Nanobody variants against a DUF1653 domain-containing protein from Microbacterium

Target sequence: MGLPSGAQGGSHRRREDNMDRVIDPRFESRQVTDDEWLIVDHRYGPNDLRGTVACVYRVEDGVVDVVWLRDLPLAGCYQTVFDVLEDIRRFYVHEEHKHLHAV

Starting nanobody, numbered sequentially along the chain: QVQLVESGGGLVQAGGSLRLSCAASGSISSISIMGWYRQAPGKERELVAAITPQVSVAYYADSVKGRFTISRDNAKNTVYLQMNSLKPEDTAVYYCAALRKSSWELYWGQGTQVTVSS

Predicted structure:
Amino acid sequence: MGLPSGAQGGSHRRREDNMDRVIDPRFESRQVTDDEWLIVDHRYGPNDLRGTVACVYRVEDGVVDVVWLRDLPLAGCYQTVFDVLEDIRRFYVHEEHKHLHAV
Amino acid sequence: QVQLVESGGGLVQAGGSLRLSCAASGSISSISIMGWYRQAPGKERELVAAITPQVSVAYYADSVKGRFTISRDNAKNTVYLQMNSLKPEDTAVYYCAALRKSSWELYWGQGTQVTVSS
């Protein structure tokens, strides 16, 4: 799951926004092989190459490397694919919060 | 700033093969994912196959799995699509696409026509 509390970004708009975020996550990992995953962004359609955020590769137990296909200021190494997803989600929650506060 | 030049299209009978090539040039240092799209008359452009800079296949459309193979030569900045067991429904203009991640720009080739006769 991985998003911090939803109180920071969307809780002030419509009551139904919170249910939609839980049911329809923006970012998803898709396993390609036993040791490889793609991180996809559902904001882009299934036919848009820009929707692929990263390639994640298992190097050894508890270590995955990331090749960023989107230029993000995030780490290149994590313990799990879930940690990569969590960091991406955290980054975009902050970006959405910044956008809402900019006029 | 990025130029994509496709080659290898043409007319082929059903069951035949073609190999498409797409060479990238220009400001290519941050080219990341590359792929092939196709667009048949009256239809939306669809992603056929995609390949990462680590030369891992990121995508095949279900309609081409087992028949098409995408590959990439990073030294030549070239992506290939080997199309085997071609069917009339594969008839389309095929477009090379590349993402330059530093500018978040998707670049397109001019397209190459593939026509599969029954």
């Amino acid at each position: 799951m991985g998003l911090p509390s939803g109180a920071q970004g969307g809780s002030h708009r419509r009551r139904e926004d919170n249910m939609d975020r839980v049911i329809d996550p923006r970012f998803e990992s898709r396993q390609v092989t036993d040791d490889e995953w793609l991180i996809v962004d559902h904001r882009y359609g299934p036919n848009d190459l820009r929707g692929t955020v990263a390639c994640v590769y298992r190097v050894e137990d508890g270590v995955v490397d990331v090749v960023w296909l989107r230029d993000l200021p995030l780490a290149g190494c994590y313990q799990t694919v879930f940690d990569v997803l969590e960091d991406i989600r955290r980054f975009y929650v902050h970006e959405e919060h910044k956008h809402l506060h900019a006029v | 700033q990025v130029q994509l030049v496709e080659s290898g299209g043409g007319l082929v009978q059903a069951g035949g093969s073609l190999r498409l090539s797409c060479a990238a040039s220009g400001s290519i240092s941050s080219i990341s994912i590359m792929g092939w799209y196709r667009q048949a008359p009256g239809k939306e452009r669809e992603l056929v196959a995609a390949i990462t800079p680590q030369v891992s296949v990121a995508y095949y459309a279900d309609s081409v799995k087992g028949r098409f193979t995408i590959s990439r030569d990073n030294a030549k900045n070239t992506v290939y699509l080997q199309m085997n067991s071609l069917k009339p429904e594969d008839t389309a203009v095929y477009y090379c696409a590349a993402l330059r991640k530093s500018s978040w720009e998707l670049y397109w080739g001019q397209g190459t026509q593939v026509t599969v006769s029954s």

All structures and effects on binding described here are computed predictions, not measurements.

Variant 1. S32D/T52V/V57I leaves predicted binding about the same. In the binder's CDR2, Val52 keeps threonine's contact with target Cys55 and adds Leu69. Binder Val57 only grazes target Val32, whereas the longer Ile57 rests against Glu36 and Cys55. Binder Tyr59 also reaches target Arg30, while CDR1 position 32 stays at the fringe of target Leu69. The added contacts bring no net gain, and the starting design is kept.

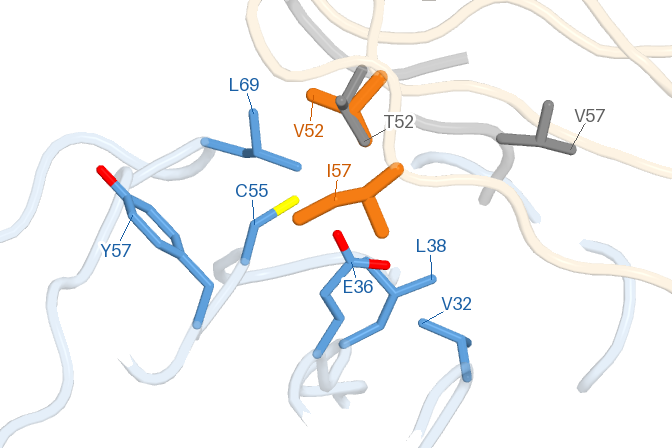
T52V/V57I, with old side chains in gray, new ones in orange, and target residues including Glu36, Cys55 and Leu69 in blue. Here and below, any dashes link polar atoms that lie close in one sampled model; the discussion ignores those that don't recur across predictions.

Variant 2. I33R/A50L/S102K is predicted to weaken binding greatly, and no reliable complex emerges. Ile33 in CDR1 lies against target Leu49, Thr52 and Leu69, a largely nonpolar patch that probably suits arginine poorly. Binder Ala50 (CDR2) and Ser102 (CDR3) only brush target Leu49 and Asp71, respectively, but their replacements could also contribute.

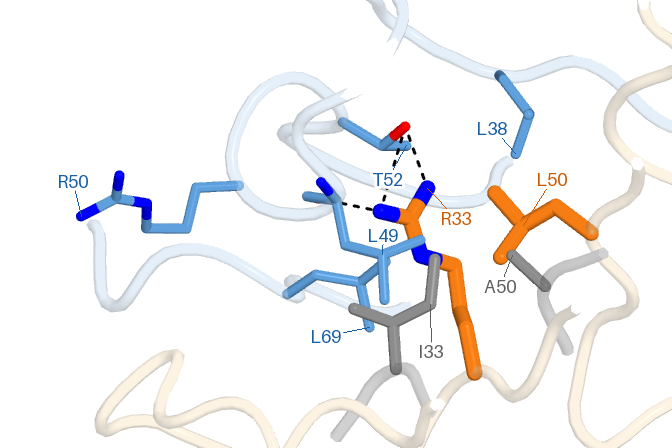
I33R/A50L near target Leu49, Thr52 and Leu69.

Variant 3. With L106F, predicted binding is weaker. The CDR3 leucine contacts target Leu49, and phenylalanine keeps that contact while adding Arg50. The contacts do not explain the setback, though the rigid ring may fit less comfortably.

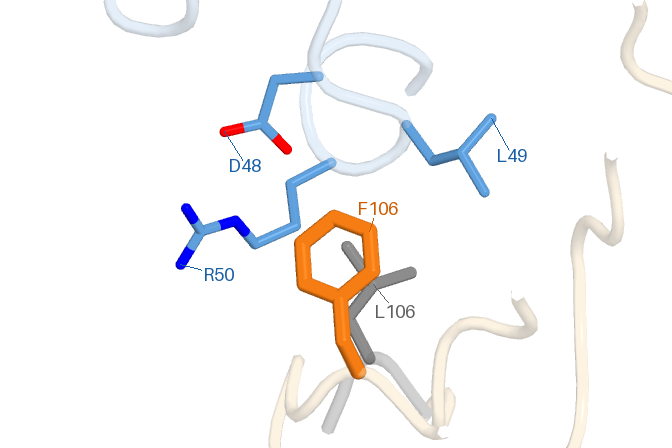
L106F beside target Asp48, Leu49 and Arg50.

Variant 4. A97L comes out far behind in the prediction, with no dependable binding arrangement. Ala97, at the base of CDR3, just reaches target Leu49. A larger side chain may crowd this leucine, which is already surrounded by binder Ile33, Tyr37, Leu47 and Leu106.

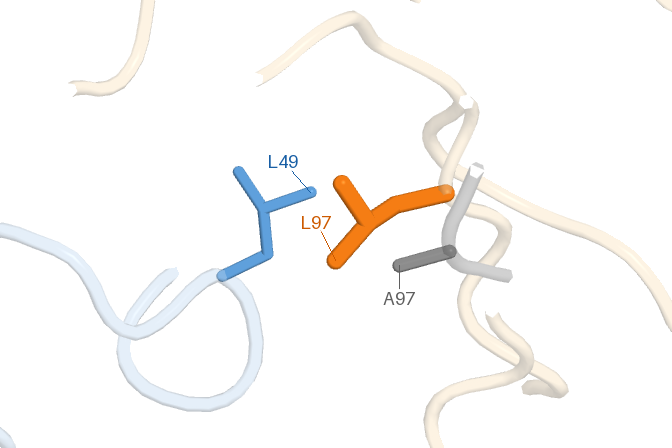
A97L next to target Leu49.

Variant 5. I33L/V57L/S102I is expected to hurt binding. Binder Leu33 retains target Leu49, Thr52 and Leu69, and position 102 remains marginal to target Asp71. Binder Leu57 extends valine's faint contact into packing against target Val32, Glu36, Cys55 and Tyr57. The contacts offer no clear cause for the decline.

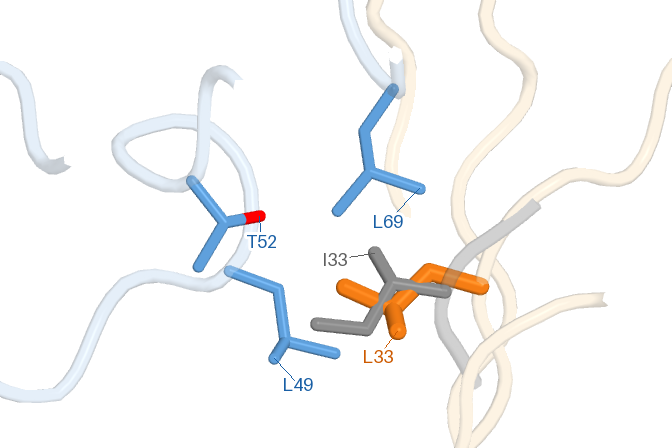
I33L with target Leu49, Thr52 and Leu69.

Variant 6. T52N/P53Q/L99I is predicted to impair binding severely, and the nanobody cannot be placed with confidence. Beforehand, binder Thr52, Pro53 and CDR3 Leu99 meet target Cys55, Leu69 and Arg50, respectively. Polar amides may suit the cysteine and leucine poorly, but the three effects cannot be separated.

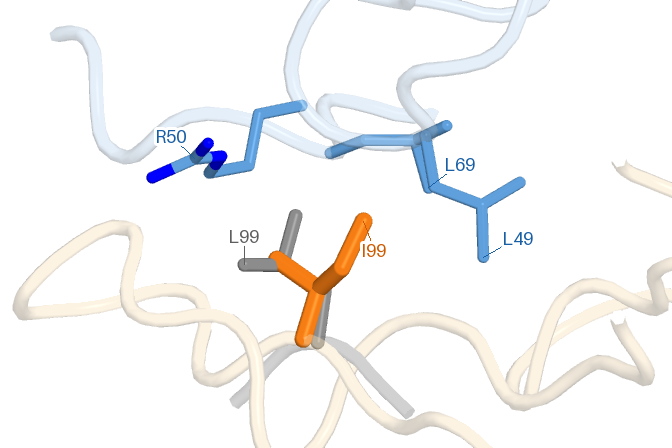
L99I with target Leu49, Arg50 and Leu69.

Variant 7. T52V/V57I/L106V is predicted to strengthen binding and becomes the best design so far. Binder Val52 replaces a hydroxyl with a methyl and adds target Leu69 to Cys55, while Ile57 now reaches target Glu36, Cys55 and Tyr57. Nearby, binder Val55 gains target Tyr57 and Val67, and binder Tyr59 gains target Leu38. In CDR3, the shorter Val106 shifts from target Leu49 to Arg50, and Trp104 stops packing against target Tyr44 but keeps its hydrogen bond. Variant 1 has the same CDR2 pair without a gain, so adding L106V or omitting S32D appears to matter.

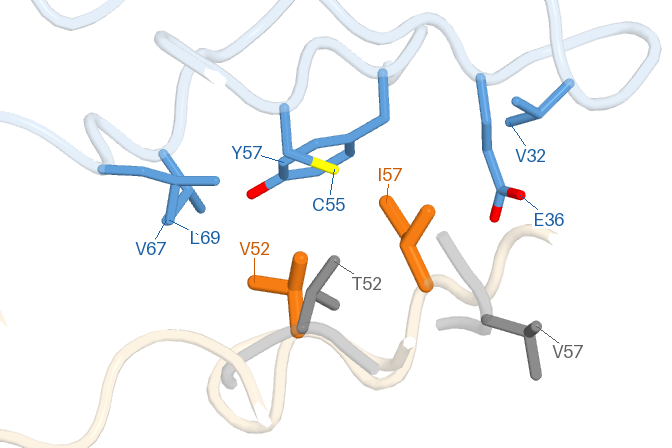
T52V/V57I among target Glu36, Cys55, Tyr57, Val67 and Leu69.

Variant 8. Y59L/L99I/V106L falls behind variant 7 in the prediction. In CDR2, Leu59 still meets target Leu38 but lacks tyrosine's hydrogen bond to target Thr52. Binder Ile99 keeps target Leu49 and Arg50, whereas Leu106 loses steady contact. Binder Lys101 gives up target Leu69 and its salt bridge to Asp71, binder Trp104 moves its hydrogen bond from target Tyr44 to the Arg50 backbone, and binder Ala50 gains target Leu49. The lost polar interactions may outweigh these gains.

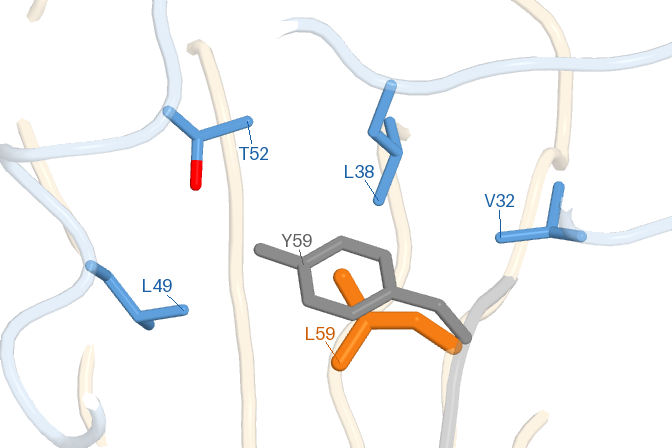
Y59L near target Val32, Leu38 and Thr52.

Variant 9. For S32V/V52L/I57F, predicted binding is much weaker. Binder Val32 engages target Leu69 more than serine does, Leu52 keeps valine's partners, and Phe57 trades target Tyr57 for Val32 and Leu38. Binder Gln54 and Val55 both lose target Val67, and binder Tyr59 loses target Leu38, suggesting that the extra bulk displaces CDR2.

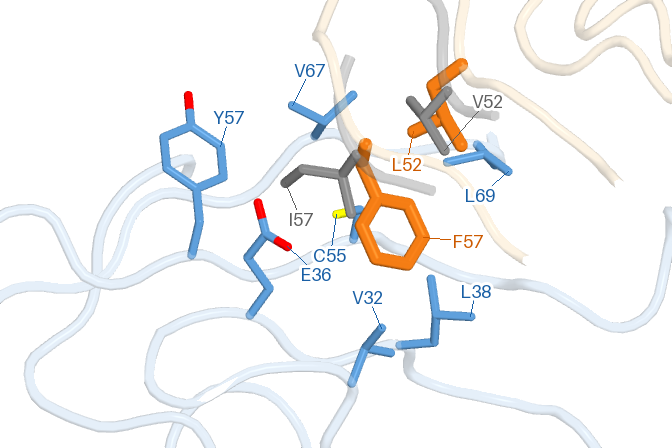
V52L/I57F with target Leu38, Cys55, Tyr57, Val67 and Leu69.

Variant 10. I33L comes out about level in the prediction, so variant 7 stays. The binder's new leucine holds target Leu49 but drops Leu69, and binder Lys101 loses target Leu69, Arg70 and the Asp71 salt bridge. Either isomer seems acceptable here, and the salt bridge appears dispensable in this setting.

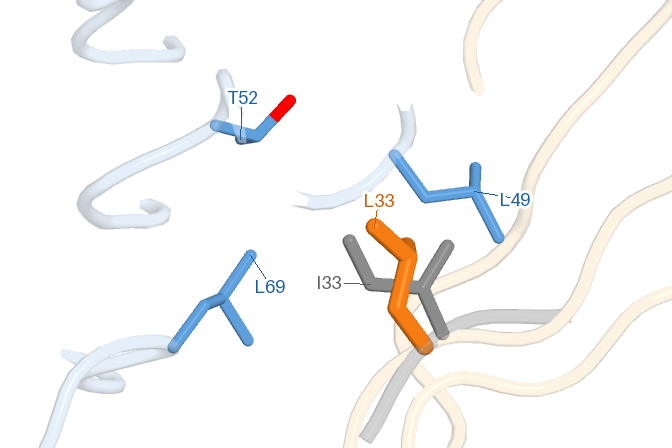
I33L beside target Leu49, Thr52 and Leu69.

Variant 11. V52F/V55W/K101Q is expected to hurt binding badly. Binder Phe52 adds target Leu38 and Thr52, but Trp55 loses valine's hold on target Tyr57 and Val67, and binder Tyr59 loses its hydrogen bond. In CDR3, neutral Gln101 keeps target Leu69 and the hydrogen bond to the Trp68 backbone while losing Arg70 and Asp71. Both aromatic crowding and the missing charge could contribute.

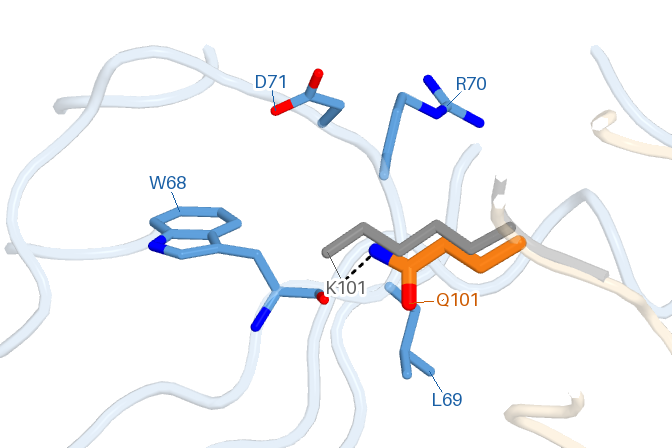
K101Q alongside target Trp68, Leu69, Arg70 and Asp71.

Variant 12. S32D/A97K/L99V is predicted to weaken binding sharply and yields no trustworthy complex. Binder Lys97 would put a long, charged chain near target Leu49, consistent with the crowding suspected for A97L. Shortening binder Leu99 could also loosen its contact with target Leu49 and Arg50, whereas position 32 is peripheral.

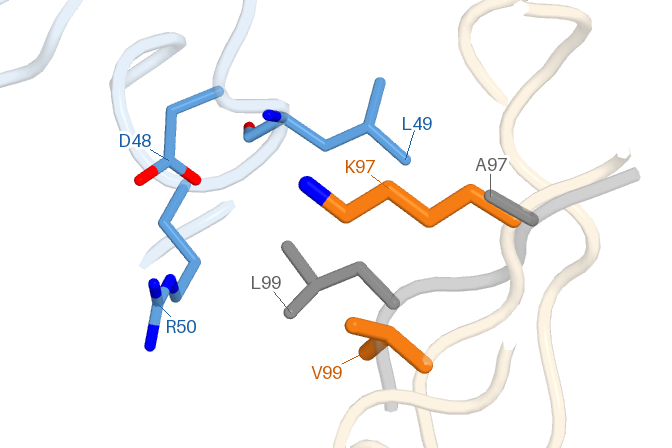
A97K/L99V laid onto the earlier design's pose, with target Asp48, Leu49 and Arg50.

Variant 13. I33V/I57D/V106T lands far behind in the prediction, with its placement uncertain. Each substitution removes nonpolar surface: binder position 33 faces target Leu49 and Leu69, and position 106 faces target Arg50. Binder Asp57 would also bring a negative charge close to target Glu36, where repulsion is plausible.

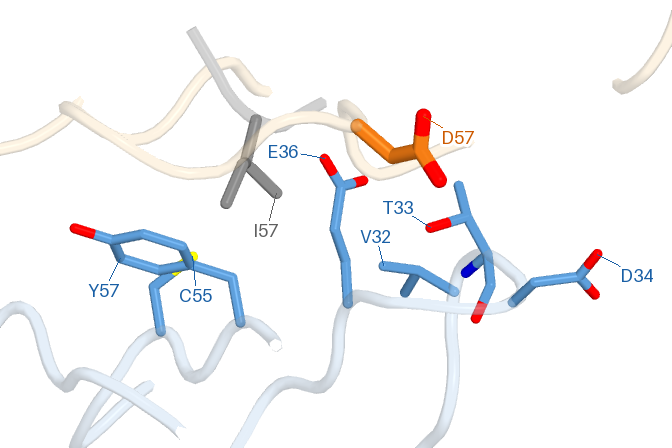
I57D overlaid on the earlier design's pose, near target Asp34, Glu36, Cys55 and Tyr57.

Variant 14. S32D/I33L/W104L is predicted to improve binding and replaces variant 7 as the best design so far. Binder Asp32 still only skims target Leu69, Leu33 keeps target Leu49 and Leu69, and Val52 gains target Val67. In CDR3, Leu104 retains target Arg50 but gives up tryptophan's contact with Arg70 and hydrogen bond to Tyr44. The large ring is apparently unnecessary, although no single substitution can be credited with the gain.

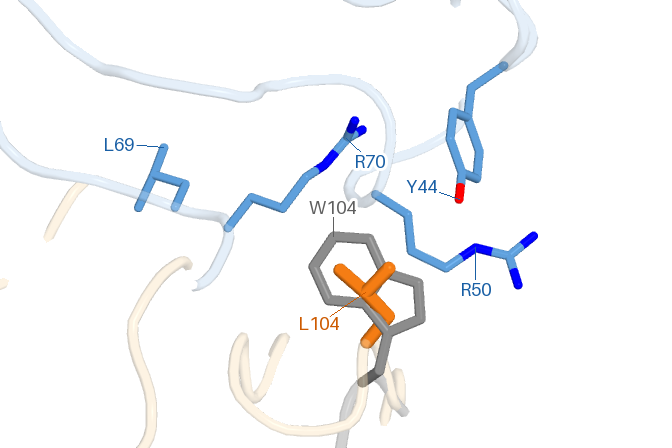
W104L with target Tyr44, Arg50, Leu69 and Arg70.

Variant 15. With L33V/Y59L/S102N, predicted binding is far weaker than for variant 14. Binder Val33 keeps both target leucines, but Leu59 loses target Val32 and the hydrogen bond to Thr52. Binder Asn102 gains target Arg70 and Asp71, with hydrogen bonds to the Leu69 and Asp71 backbone, and Asp32 settles against target Leu69. Meanwhile, framework Tyr37 loses its packing and Leu47 its backbone hydrogen bond with target Asn47, and binder Lys101 releases target Trp68. The new contacts seem a poor exchange for these.

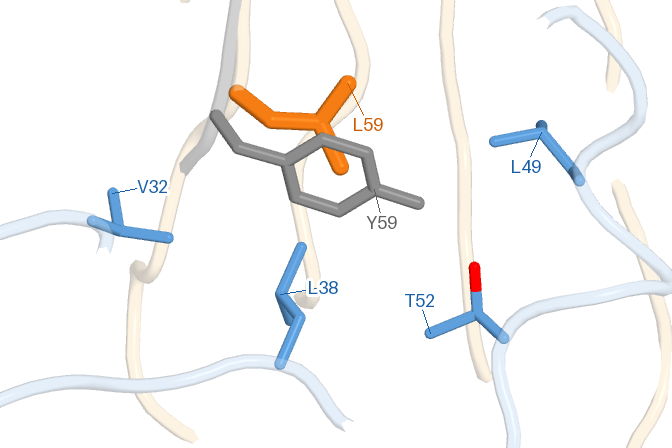
Y59L with target Val32, Leu38, Leu49 and Thr52.

Variant 16. I57E is predicted to impair binding greatly, leaving no credible bound model. The binder's isoleucine lies against target Glu36, Cys55 and Tyr57. Glutamate would probably sacrifice nonpolar packing and repel Glu36.

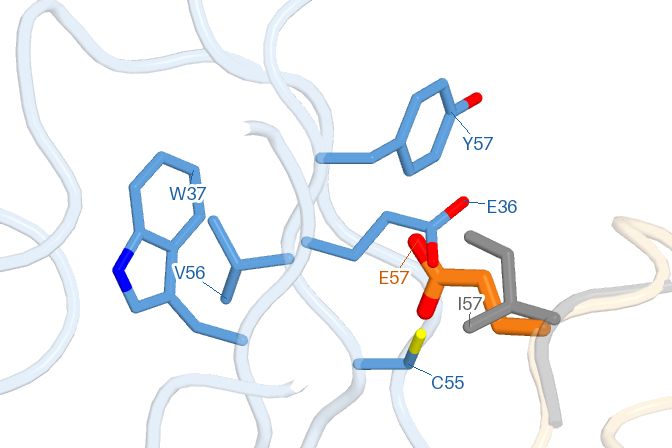
I57E superimposed on the earlier design's pose, with target Glu36, Cys55 and Tyr57.

Variant 17. I57K comes out far behind in the prediction. Lysine forms no salt bridge with target Glu36 and keeps only Tyr57. Binder Val52 also loses target Cys55, and binder Tyr59 its hydrogen bond to target Thr52. Since both charges fare badly, this site probably needs nonpolar packing despite the acidic neighbor.

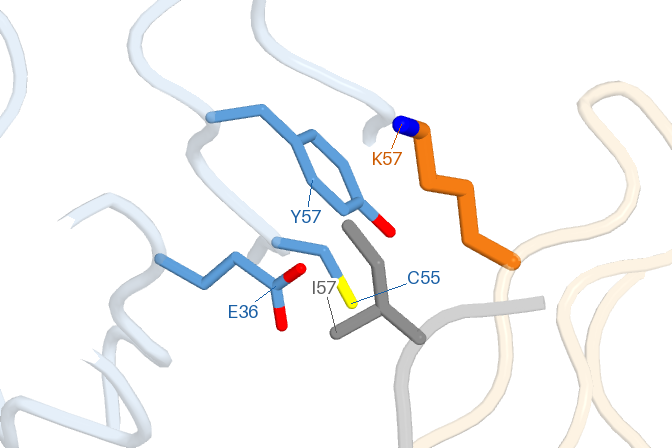
I57K beside target Glu36, Cys55 and Tyr57.

Variant 18. V55P is expected to hurt binding. Proline in CDR2 keeps target Tyr57 but loses Val67, as does neighboring binder Gln54. Its constrained backbone may bend the loop away from that valine.

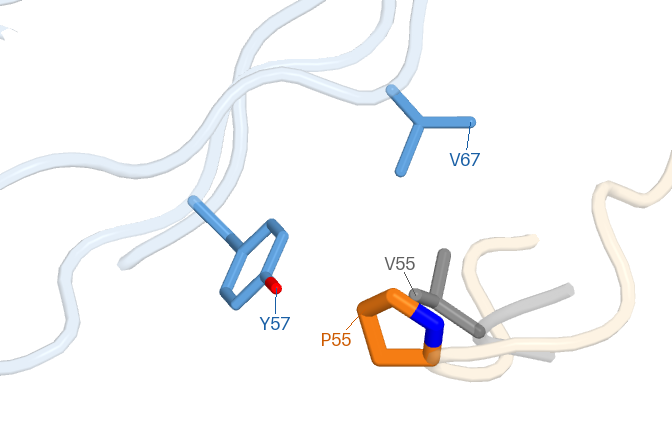
V55P with target Tyr57 and Val67.

Variant 19. P53L is predicted to strengthen binding over variant 14 and is kept. In this background, neither proline nor leucine at this CDR2 position touches the target consistently, so contacts do not explain the gain. Releasing proline's backbone constraint may let adjacent residues settle better.

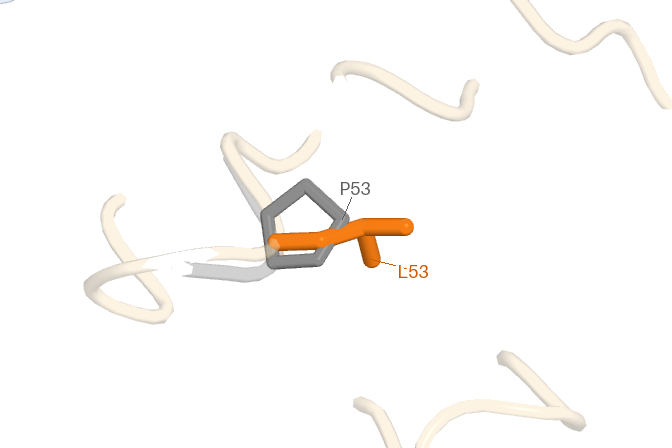
P53L, with no target residue close enough to be drawn.

The best design overall is variant 19, which carries S32D/I33L/T52V/P53L/V57I/W104L/L106V. It comes out far ahead of the starting nanobody in the prediction, with a confidently modelled interface.

Final sequence: QVQLVESGGGLVQAGGSLRLSCAASGSISSIDLMGWYRQAPGKERELVAAIVLQVSIAYYADSVKGRFTISRDNAKNTVYLQMNSLKPEDTAVYYCAALRKSSLEVYWGQGTQVTVSS

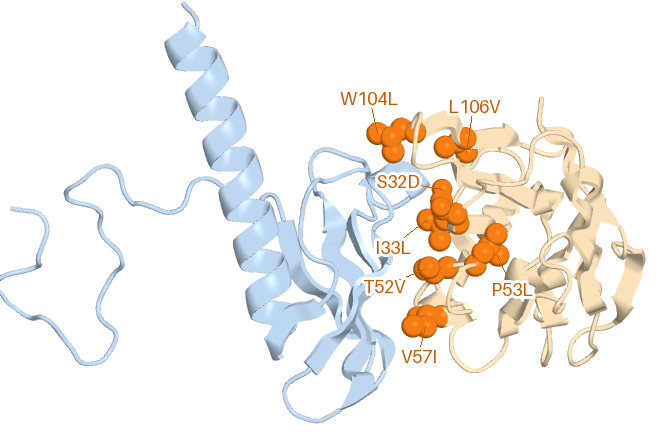
The whole final complex, with the target in pale blue, the binder in pale orange and side chains that differ from the start as orange spheres.

The predictions favor medium-sized aliphatic side chains across much of this interface. Binder position 33 takes leucine or isoleucine against target Leu49 and Leu69. In CDR2, Val52, Val55 and Ile57 cover the patch formed by target Cys55, Tyr57, Val67 and Leu69, helped by binder Gln54, and leucine is preferred to proline at binder position 53. In CDR3, Leu99, Leu104 and Val106 gather around target Arg50.

The favored models also keep several polar anchors. Framework Tyr37 hydrogen-bonds to the backbone of target Asn47 and Leu49, and the backbone of binder Leu47 bonds to target Asn47. Binder Tyr59 bonds to target Thr52, and binder Lys101 to the backbone of target Trp68.

The predictions argue most directly against either charge at binder position 57, enlarging Ala97, proline at 55 and phenylalanine at 106. Aromatic rings at 52, 55 or 57, arginine at 33 and leucine at 59 also look unfavorable, though they appear only alongside other substitutions. Extra contacts alone are a poor guide to predicted binding, especially when they cost neighboring residues their own.